# Substitutions in a minibinder against a staphylococcal YlxQ protein

The target was a YlxQ family RNA-binding protein from Staphylococcus.

Target sequence: MKQPLLNFLGLAMRAGKVKSGESVILTEIKKQRLYLVLIASDASENTIKTLTNKCKSYHIPYRLISNRYELGEAVGKEARVNIGITDQGFAKKLISMIDE

Starting binder sequence: SKRVRALLREVEKAINDGAAEEIVAELLDAMAKLAKGRISAKKFKKEVRKLAKKLKALLKKKFGKNSKEYKKYKKLVDEVARILIKEADAKSQ

Predicted starting complex, target first:
Amino acid sequence: MKQPLLNFLGLAMRAGKVKSGESVILTEIKKQRLYLVLIASDASENTIKTLTNKCKSYHIPYRLISNRYELGEAVGKEARVNIGITDQGFAKKLISMIDE
Amino acid sequence: SKRVRALLREVEKAINDGAAEEIVAELLDAMAKLAKGRISAKKFKKEVRKLAKKLKALLKKKFGKNSKEYKKYKKLVDEVARILIKEADAKSQ
């Protein structure tokens, strides 16, 4: 099931509904502009702690999935440890696919 | 280049924060662009020097400029930059 998830994440990227970069993601969490934060399971301990704590504080759903290289590829990059979803519909579908 | 990726992973782990992960991701993106002919050798070298400077600044902030750790990891960043610049020069022929 991992490949359909990554393909759909790619669709969200092409639709312009994805942001990445820790400082960008933290800012968007605080402003309540994200509906889901995806964190690479191989991200550093400090990155996981920082992002999950901020998501919890601002009541933003988060999921640890995949790895930085697969997440990067899905969004047209080499590696990404964080992905923010800016659209509720894409986020709801992604959560459904992850939790399935 | 496996050697470059290994050196960057070691530096990233030493810094252990999202700023380093982001700079390493940008370097990896630039390397892919060079390999695909999507960035000039000149622009690539400028980007490598900029990102290497940023990594060294993070190392200096974490360890202090006089520490054994800073001196060790600075050498790894300089080695990465040297390899990447040499690769870019080879491609400009």
């Amino acid at each position: 099931m991992k490949q359909p998830l990554l393909n759909f994440l790619g669709l969200a990227m092409r639709a312009g509904k994805v942001k990445s970069g820790e400082s960008v993601i933290l800012t968007e969490i605080k402003k309540q502009r994200l509906y889901l934060v995806l964190i690479a399971s191989d991200a550093s301990e400090n990155t996981i702690k920082t992002l999950t704590n901020k998501c919890k504080s601002y009541h933003i759903p988060y999921r640890l999935i995949s790895n930085r290289y697969e997440l990067g590829e899905a969004v047209g990059k080499e590696a990404r440890v964080n992905i923010g979803i800016t659209d509720q519909g894409f986020a709801k579908k992604l959560i459904s696919m992850i939790d399935e | 280049s496996k050697r470059v990726r290994a050196l960057l992973r070691e530096v990233e782990k030493a810094i252990n924060d999202g700023a380093a992960e982001e700079i390493v991701a940008e370097l990896l993106d630039a390397m892919a662009k060079l390999a695909k002919g999507r960035i000039s050798a000149k622009k690539f070298k400028k980007e490598v020097r900029k990102l290497a400077k940023k990594l060294k600044a993070l190392l200096k902030k974490k360890f202090g400029k006089n520490s054994k750790e800073y001196k060790k990891y600075k050498k790894l960043v300089d080695e990465v930059a040297r390899i990447l610049i040499k690769e870019a020069d080879a491609k400009s022929q």

All structures were modeled rather than measured, so every effect on binding is a prediction.

## 1. Arg9→Tyr, Ala19→Pro, Glu22→Asp and Ala25→Asp

In the starting binder, Arg9 in helix 1 had no steady target contact. In helix 2, Ala19 grazed target Glu22, the binder's own Glu22 grazed target Gly21 and Glu22, and Ala25 grazed target Ala79 and Arg80. Together, the substitutions were a predicted improvement for binding, and the variant became the template for further changes.

Tyr9 hydrogen-bonded to target Tyr69, while Pro19 remained peripheral. Asp22 packed against target Gly21 and hydrogen-bonded to Asn82 and the Glu22 backbone. Asp25 packed against target Ala79 and Arg80, hydrogen-bonded to the Val81 backbone and formed a salt bridge with Arg68, which binder Glu21 relinquished. The Gly18 backbone also bonded to target Thr47. This polar network probably explained the gain, though no single substitution could be credited.

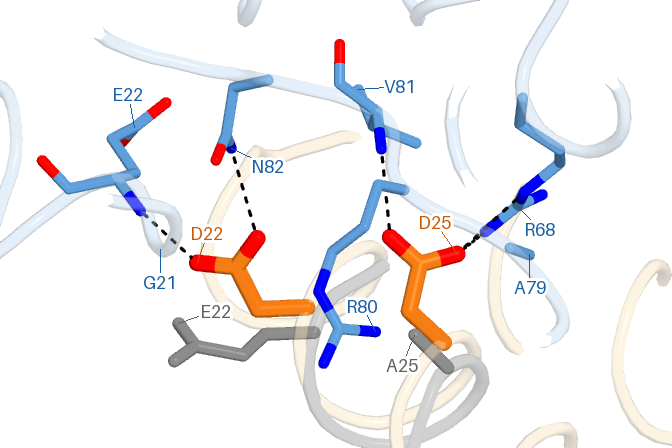
Glu22→Asp and Ala25→Asp near target Gly21, Arg68, Val81 and Asn82, with old side chains gray, new ones orange and target residues blue. The close-ups each come from a single predicted structure, whose polar contacts are dashed; the text goes by what most predictions agree on, which may be fewer bonds.

## 2. Leu28→Arg and Asp29→Gln

In helix 2, Leu28 packed against target Glu78, while Asp29 touched Lys77, hydrogen-bonded to the Glu78 backbone and formed a salt bridge with Arg80. The substitutions left the predicted hold on the target much looser than the template's. No reliable binding pose emerged. Removing an acid and adding a base plausibly suited this lysine- and arginine-bearing surface poorly.

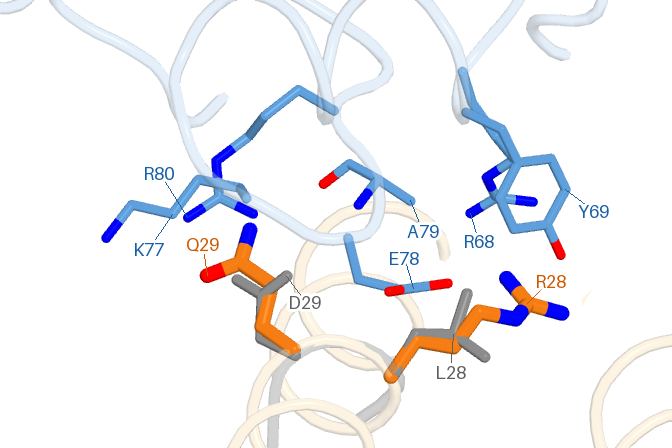
Leu28→Arg and Asp29→Gln, overlaid on the template's pose, near target Lys77, Glu78 and Arg80.

## 3. Arg5→Leu, Asn16→Asp, Glu21→Gln and Asp25→Glu

Arg5 in helix 1 formed a salt bridge with target Glu78, and the backbone of loop residue Asn16 bonded to target Asn46. Glu21 in helix 2 hydrogen-bonded to target Ser44 and Thr47, and Asp25 paired with Arg68. The combination was predicted to be strongly detrimental to binding.

Leu5 made no steady contact. Asp16 gained a bond to target Ser44, but Gln21 lost its own, and Glu25 paired with Arg80 instead of Arg68. The bonds from Gly18 and Asp22 to target Thr47 and Asn82 also disappeared, suggesting a disrupted central network.

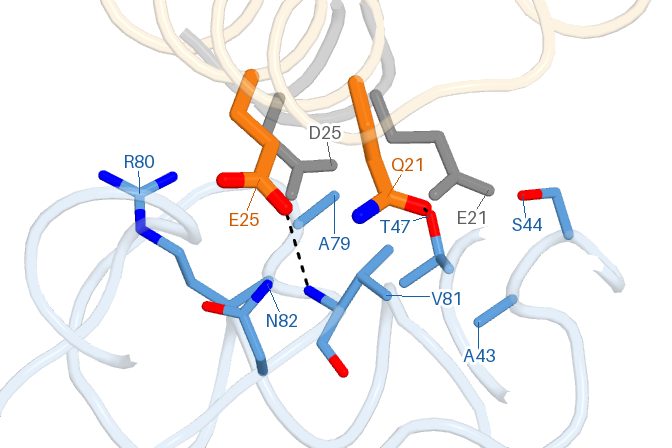
Glu21→Gln and Asp25→Glu near target Ser44, Thr47, Arg80 and Val81.

## 4. Asp17→Leu and Gly18→Asn

Loop residue Asp17 brushed target Ser44 and Thr47, and Gly18, at the start of helix 2, bonded to Thr47 through its backbone. With these substitutions, the modeled complex seemed far more loosely bound. Leu17 only grazed target Asn46, and Asn18 packed against Glu22 and Thr47 without the backbone bond. Binder Glu21 and Asp22 also lost packing, perhaps because a side chain at position 18 prevented close approach.

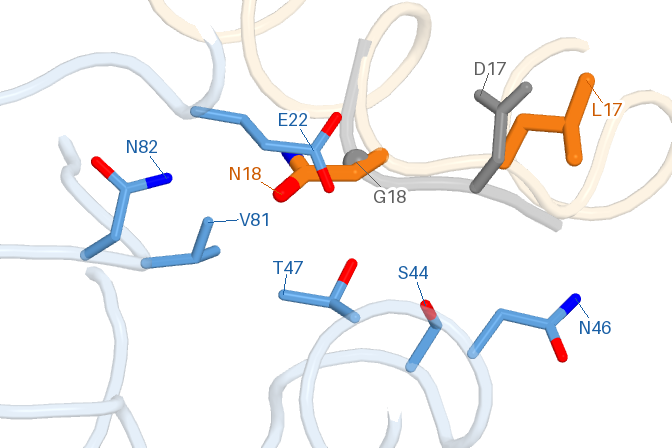
Gly18→Asn and Asp17→Leu near target Glu22, Asn46 and Thr47.

## 5. Glu12→Lys, Glu21→Ala, Asp25→Glu and Leu28→Asn

Glu12 in helix 1 and Asp25 both formed salt bridges with target Arg68, Glu21 bonded to Ser44 and Thr47, and Leu28 rested against Glu78. In the model, the variant looked like a much worse binder than the template. Its placement on the target was uncertain. Charge reversal beside target Arg68 and removal of the position 21 carboxylate were both plausible causes.

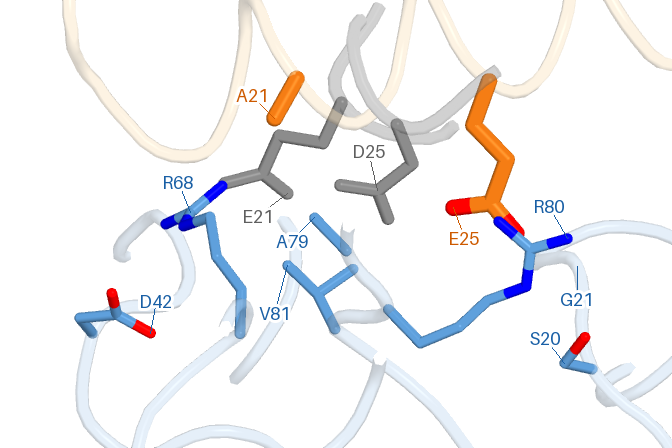
Glu21→Ala and Asp25→Glu with target Arg68, Arg80 and Val81.

## 6. Tyr9→Arg and Asp22→Glu

Tyr9 hydrogen-bonded to target Tyr69, and Asp22 to target Asn82 and the Glu22 backbone. With both starting residues restored, predicted affinity declined sharply. Arg9 had no steady partner, and binder Glu22 merely skimmed the surface. At least one of Tyr9 and Asp22 therefore mattered, and the extra methylene of glutamate may have carried its carboxylate out of bonding position.

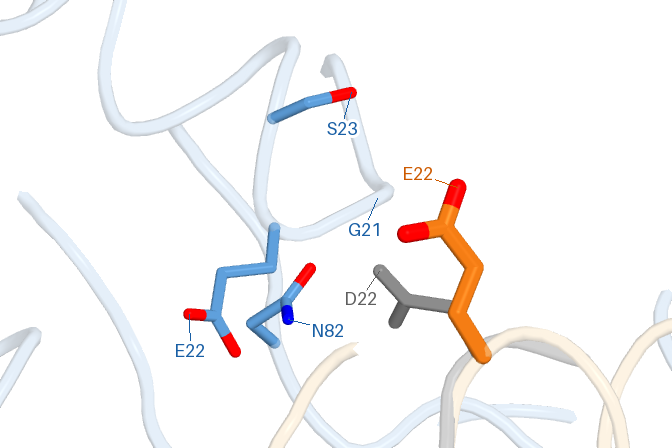
Asp22→Glu near target Gly21, Glu22 and Asn82.

## 7. Asp22→Ala and Asp29→Tyr

Asp22 bonded to target Asn82, while Asp29, farther along helix 2, paired with target Arg80. Replacing both was a major setback for predicted binding. No dependable pose was obtained, possibly because the helix had lost polar anchors at both ends of its contact face.

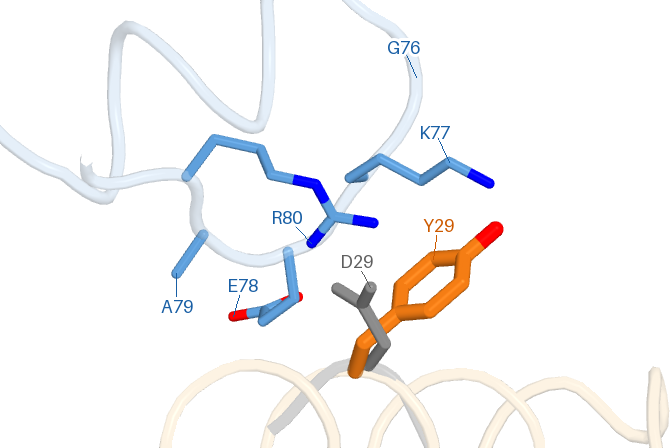
Asp29→Tyr, overlaid on the template's pose, near target Lys77, Glu78 and Arg80.

## 8. Asn16→Pro, Pro19→Ala, Glu21→Met and Asp25→Glu

The Asn16 backbone bonded to target Asn46, Pro19 grazed target Glu22, Glu21 bonded to Ser44 and Thr47, and Asp25 paired with Arg68. The substitutions left the computed hold on the target far looser.

The binder shifted, and Ala19 and Asp22 bonded to target Ser23. Pro16, lacking a backbone NH, only packed against target Asn46. Met21 packed against target Glu22 and Val81, and Glu25 again paired with Arg80. These contacts apparently could not replace the lost bonds to target Ser44, Thr47 and Asn82.

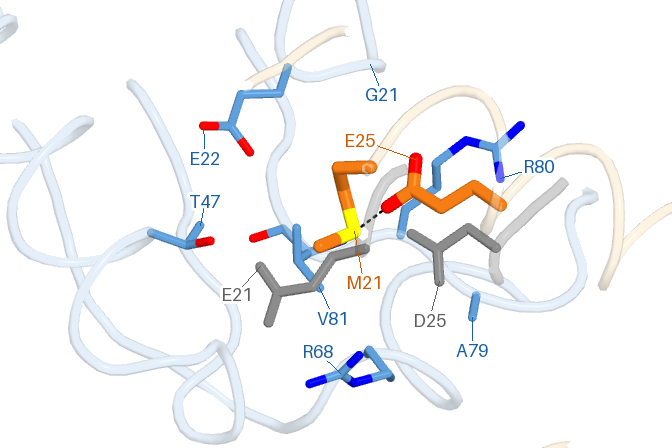
Glu21→Met and Asp25→Glu near target Glu22, Thr47, Arg80 and Val81.

## 9. Arg5→Met, Glu12→Phe, Leu28→Phe and Asp29→Pro

Arg5, Glu12 and Asp29 formed salt bridges with target Glu78, Arg68 and Arg80, respectively, and Leu28 lay against Glu78. The set was predicted to be highly detrimental to binding. The variant could not be placed with confidence. Nonpolar replacements cannot form salt bridges, and proline may also have distorted helix 2.

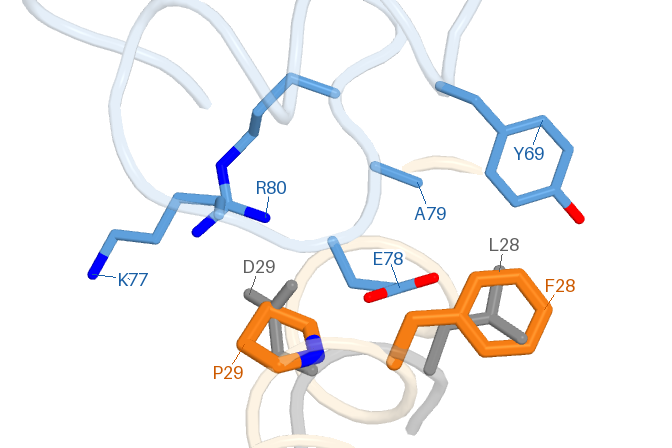
Asp29→Pro and Leu28→Phe, overlaid on the template's pose, near target Tyr69, Glu78 and Arg80.

## 10. Asp17→Asn

Asp17, in the loop between helices 1 and 2, lightly touched target Ser44 and Thr47. With Asp17→Asn, the modeled complex seemed more tightly bound, and this variant became the template. Asn17 kept those light contacts and also brushed target Asn46, too small a difference to explain the gain. A neutral amide of similar size may have been easier to accommodate beside the binder's nearby acids.

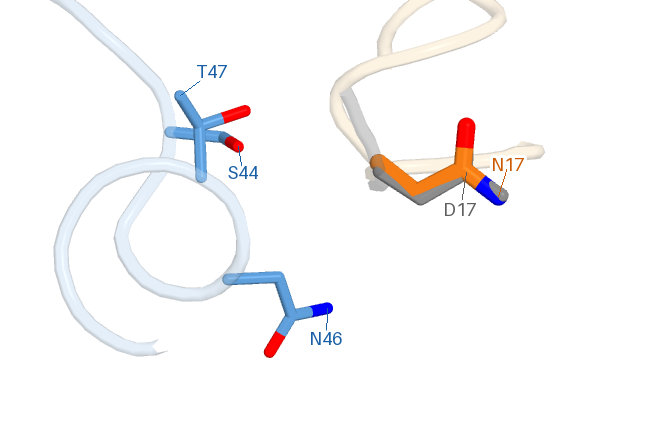
Asp17→Asn near target Ser44, Asn46 and Thr47.

## 11. Asp22→His and Asp29→Ala

Asp22 hydrogen-bonded to target Asn82 and the Glu22 backbone, and Asp29 engaged target Arg80 and the Glu78 backbone. The variant looked, by prediction, like a far worse binder than the template. It had no well-defined pose. As in variant 7, both carboxylates were removed, so their contributions could not be separated.

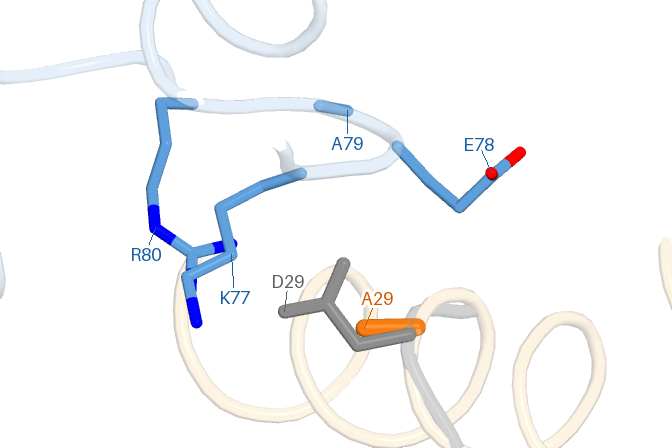
Asp29→Ala, overlaid on the template's pose, near target Lys77, Glu78 and Arg80.

## 12. Lys86→Ala

Lys86 in helix 4 made no steady contact with the target. For the Lys86→Ala variant, predicted affinity held roughly steady, and the template was retained. Ala86 likewise had no partner, consistent with a position outside the interface.

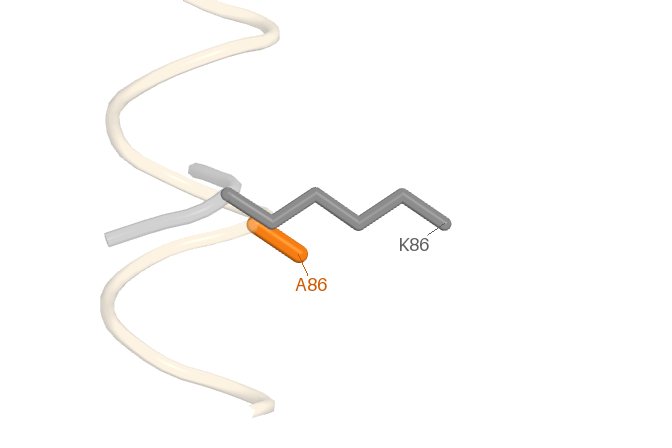
Lys86→Ala, with no target residue close enough to be drawn.

## 13. Asn17→Leu and Asp22→Tyr

Asn17 brushed target Ser44, Asn46 and Thr47, while Asp22 packed against target Gly21 and bonded to Asn82. The pair was a severe setback for predicted binding. The model gave no trustworthy pose. A bulky ring probably fitted poorly where a short carboxylate had approached the target backbone, although Leu17 may have contributed.

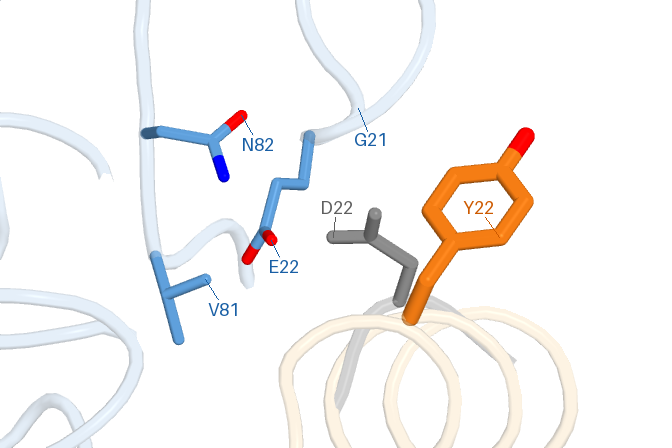
Asp22→Tyr with target Gly21, Glu22, Val81 and Asn82.

## 14. Leu28→His

Leu28 packed against target Glu78. This substitution alone left the predicted hold on the target much looser. His28 still packed against that residue, but binder Tyr9 lost its hydrogen bond to target Tyr69. The rigid, polar ring may have fitted less well than leucine and disturbed the seating of helix 1.

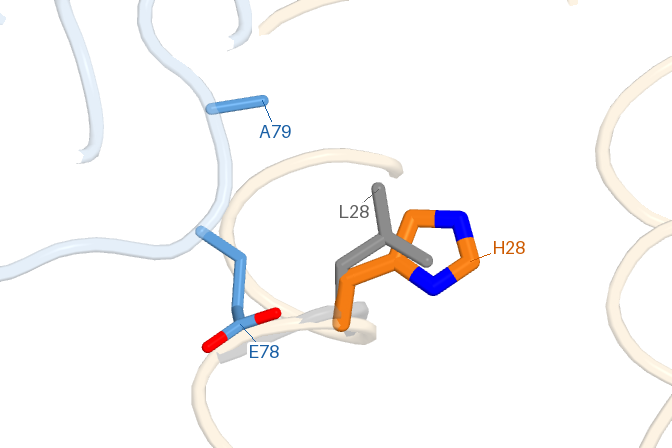
Leu28→His near target Glu78 and Ala79.

## 15. Tyr9→Met, Asn17→Ser, Leu28→Ile and Ala32→Phe

Tyr9 bonded to target Tyr69, Asn17 skimmed Ser44, Asn46 and Thr47, and Leu28 and Ala32 in helix 2 both lay against target Glu78. The substitutions were predicted to be very detrimental to binding.

Met9 only grazed target Arg68 and Tyr69, and Ser17 stayed peripheral. Ile28 packed against target Glu78 and Ala79, Phe32 against Glu78, and Asn16 against Asn46. Loss of the tyrosine hydrogen bond or crowding near target Glu78 may have outweighed this packing.

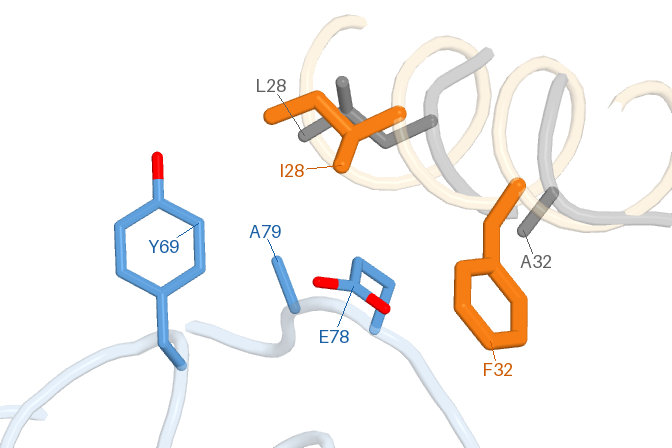
Leu28→Ile and Ala32→Phe near target Tyr69, Glu78 and Ala79.

## 16. Arg5→Lys and Glu21→Asp

In the current template, Arg5 only grazed target Glu78, while Glu21 hydrogen-bonded to Ser44 and Thr47 and packed against Ser44 and Val81. With both substitutions, the modeled complex seemed more tightly bound, and the variant became the template.

Lys5 merely brushed target Tyr69. Asp21 preserved the glutamate's contacts and added a bond from its backbone to target Arg68. Binder Asn16 bonded to the backbone of target Glu45 and Asn46, and Tyr9 packed against Tyr69, although Leu28 and Asp29 lost packing against Glu78 and Lys77, respectively. The shorter acid may have drawn the binder's loop closer.

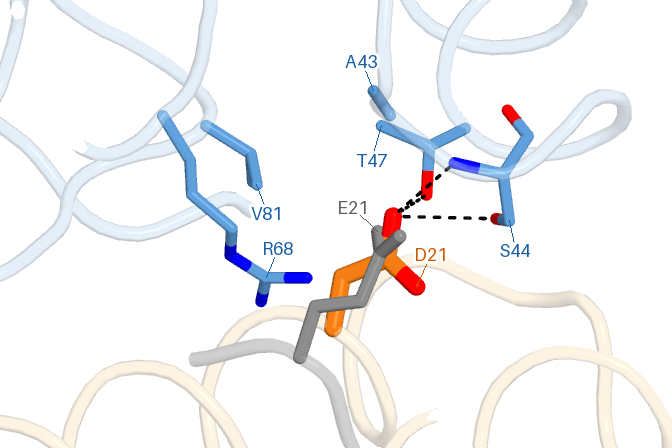
Glu21→Asp near target Ser44, Thr47, Arg68 and Val81.

## 17. Lys5→Met, Pro19→Ala, Asp29→Asn and Ala32→Gly

Lys5 and Pro19 grazed target Tyr69 and Glu22, respectively. Asp29 paired with target Arg80 and bonded to the Glu78 and Ala79 backbone, and Ala32 packed against Glu78. In the model, the variant looked like a much worse binder than the template.

Met5 and Ala19 remained marginal. Asn29 kept the backbone bonds and touched target Lys77 but lost the salt bridge, while Gly32 scarcely reached Glu78. Binder Tyr9 lost its grip on target Tyr69, and Asn17 a backbone bond to Thr47. The missing charge and glycine's weak helix propensity were plausible contributors.

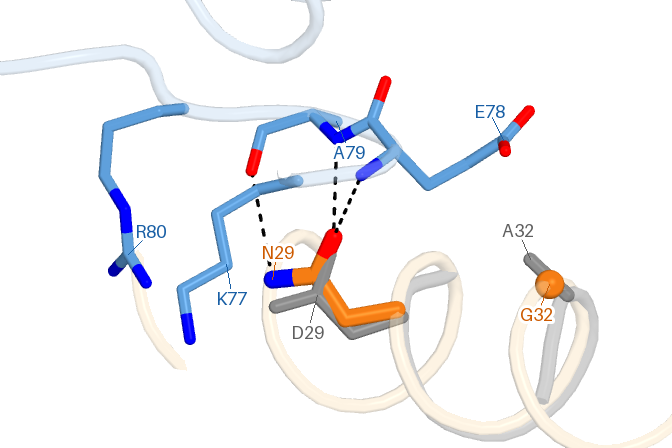
Asp29→Asn and Ala32→Gly near target Lys77, Glu78, Ala79 and Arg80.

## 18. Asp21→Glu

Asp21 bonded to target Ser44 and Thr47 and, through its backbone, to Arg68. For this single reversion, predicted affinity declined. Glu21 retained the bonds to target Ser44 and Thr47 but not Arg68. Leu28 and Asp29 regained their earlier packing, whereas Tyr9 lost its packing and Asn16 its bonds to the target backbone. Because the charge was unchanged, side-chain length at position 21 probably accounted for at least part of the gain in variant 16.

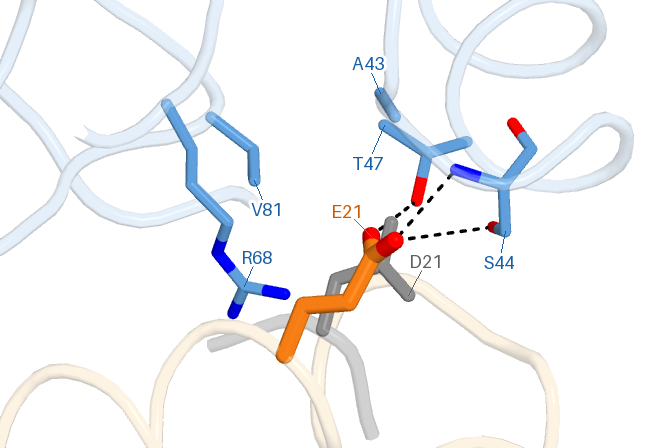
Asp21→Glu near target Ser44, Thr47, Arg68 and Val81.

## 19. Lys5→Arg and Asp25→Gly

Lys5 brushed target Tyr69, while Asp25 paired with Arg68, packed against Ala79 and Arg80, and bonded to the Val81 backbone. The substitutions were a large setback for predicted binding.

Arg5 gained a hydrogen bond to target Tyr69 and a salt bridge with Glu78, but Gly25 made only glancing contact. The backbones of Asn17 and Asp21 also lost their bonds to target Thr47 and Arg68. New peripheral contacts apparently could not offset the loss of a central aspartate.

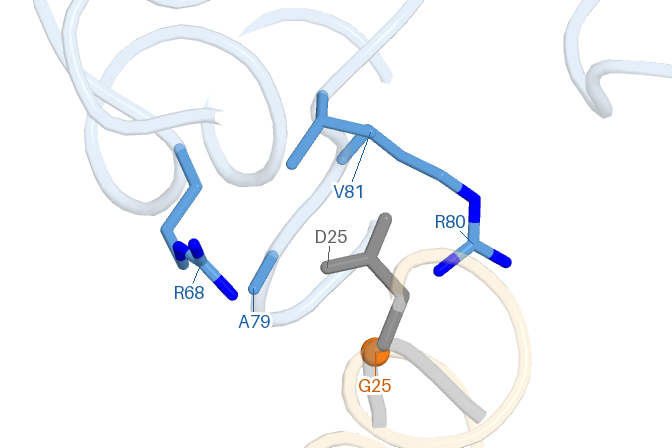
Asp25→Gly near target Arg68, Ala79, Arg80 and Val81.

## Final design and interface preferences

Variant 16 was the best design overall, with a confidently modeled interface and far stronger predicted binding than the starting binder. It carried Arg5→Lys, Arg9→Tyr, Asp17→Asn, Ala19→Pro, Glu21→Asp, Glu22→Asp and Ala25→Asp.

Final binder sequence: SKRVKALLYEVEKAINNGPADDIVDELLDAMAKLAKGRISAKKFKKEVRKLAKKLKALLKKKFGKNSKEYKKYKKLVDEVARILIKEADAKSQ

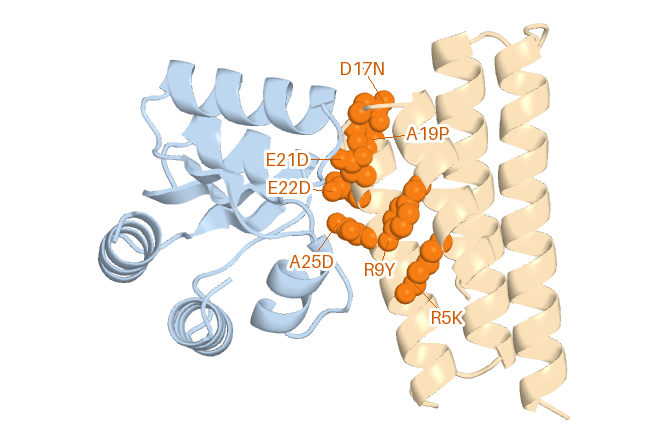
The final complex, with the target pale blue, the binder pale orange and side chains that differ from the start as orange spheres.

The predictions favored a row of short acids along binder helix 2: Asp21 for target Ser44 and Thr47, Asp22 for Asn82 and the Glu22 backbone, Asp25 for Arg68 and the Val81 backbone, and Asp29 for Arg80. Around them, they favored Glu12 pairing with target Arg68, Tyr9 against Tyr69, aliphatic Leu28 against Arg68, Tyr69 and Ala79, and small Ala32 against Glu78. Asn16, Asn17 and Gly18 supplied backbone bonds to target Asn46 and Thr47.

The predictions disfavored lengthening or removing the helix 2 acids, placing histidine at position 28, and adding bulk at positions 17 and 18. Single substitutions supported only the preferences for Asn17, Asp21 and Leu28; the rest were inferred from contacts and combined changes.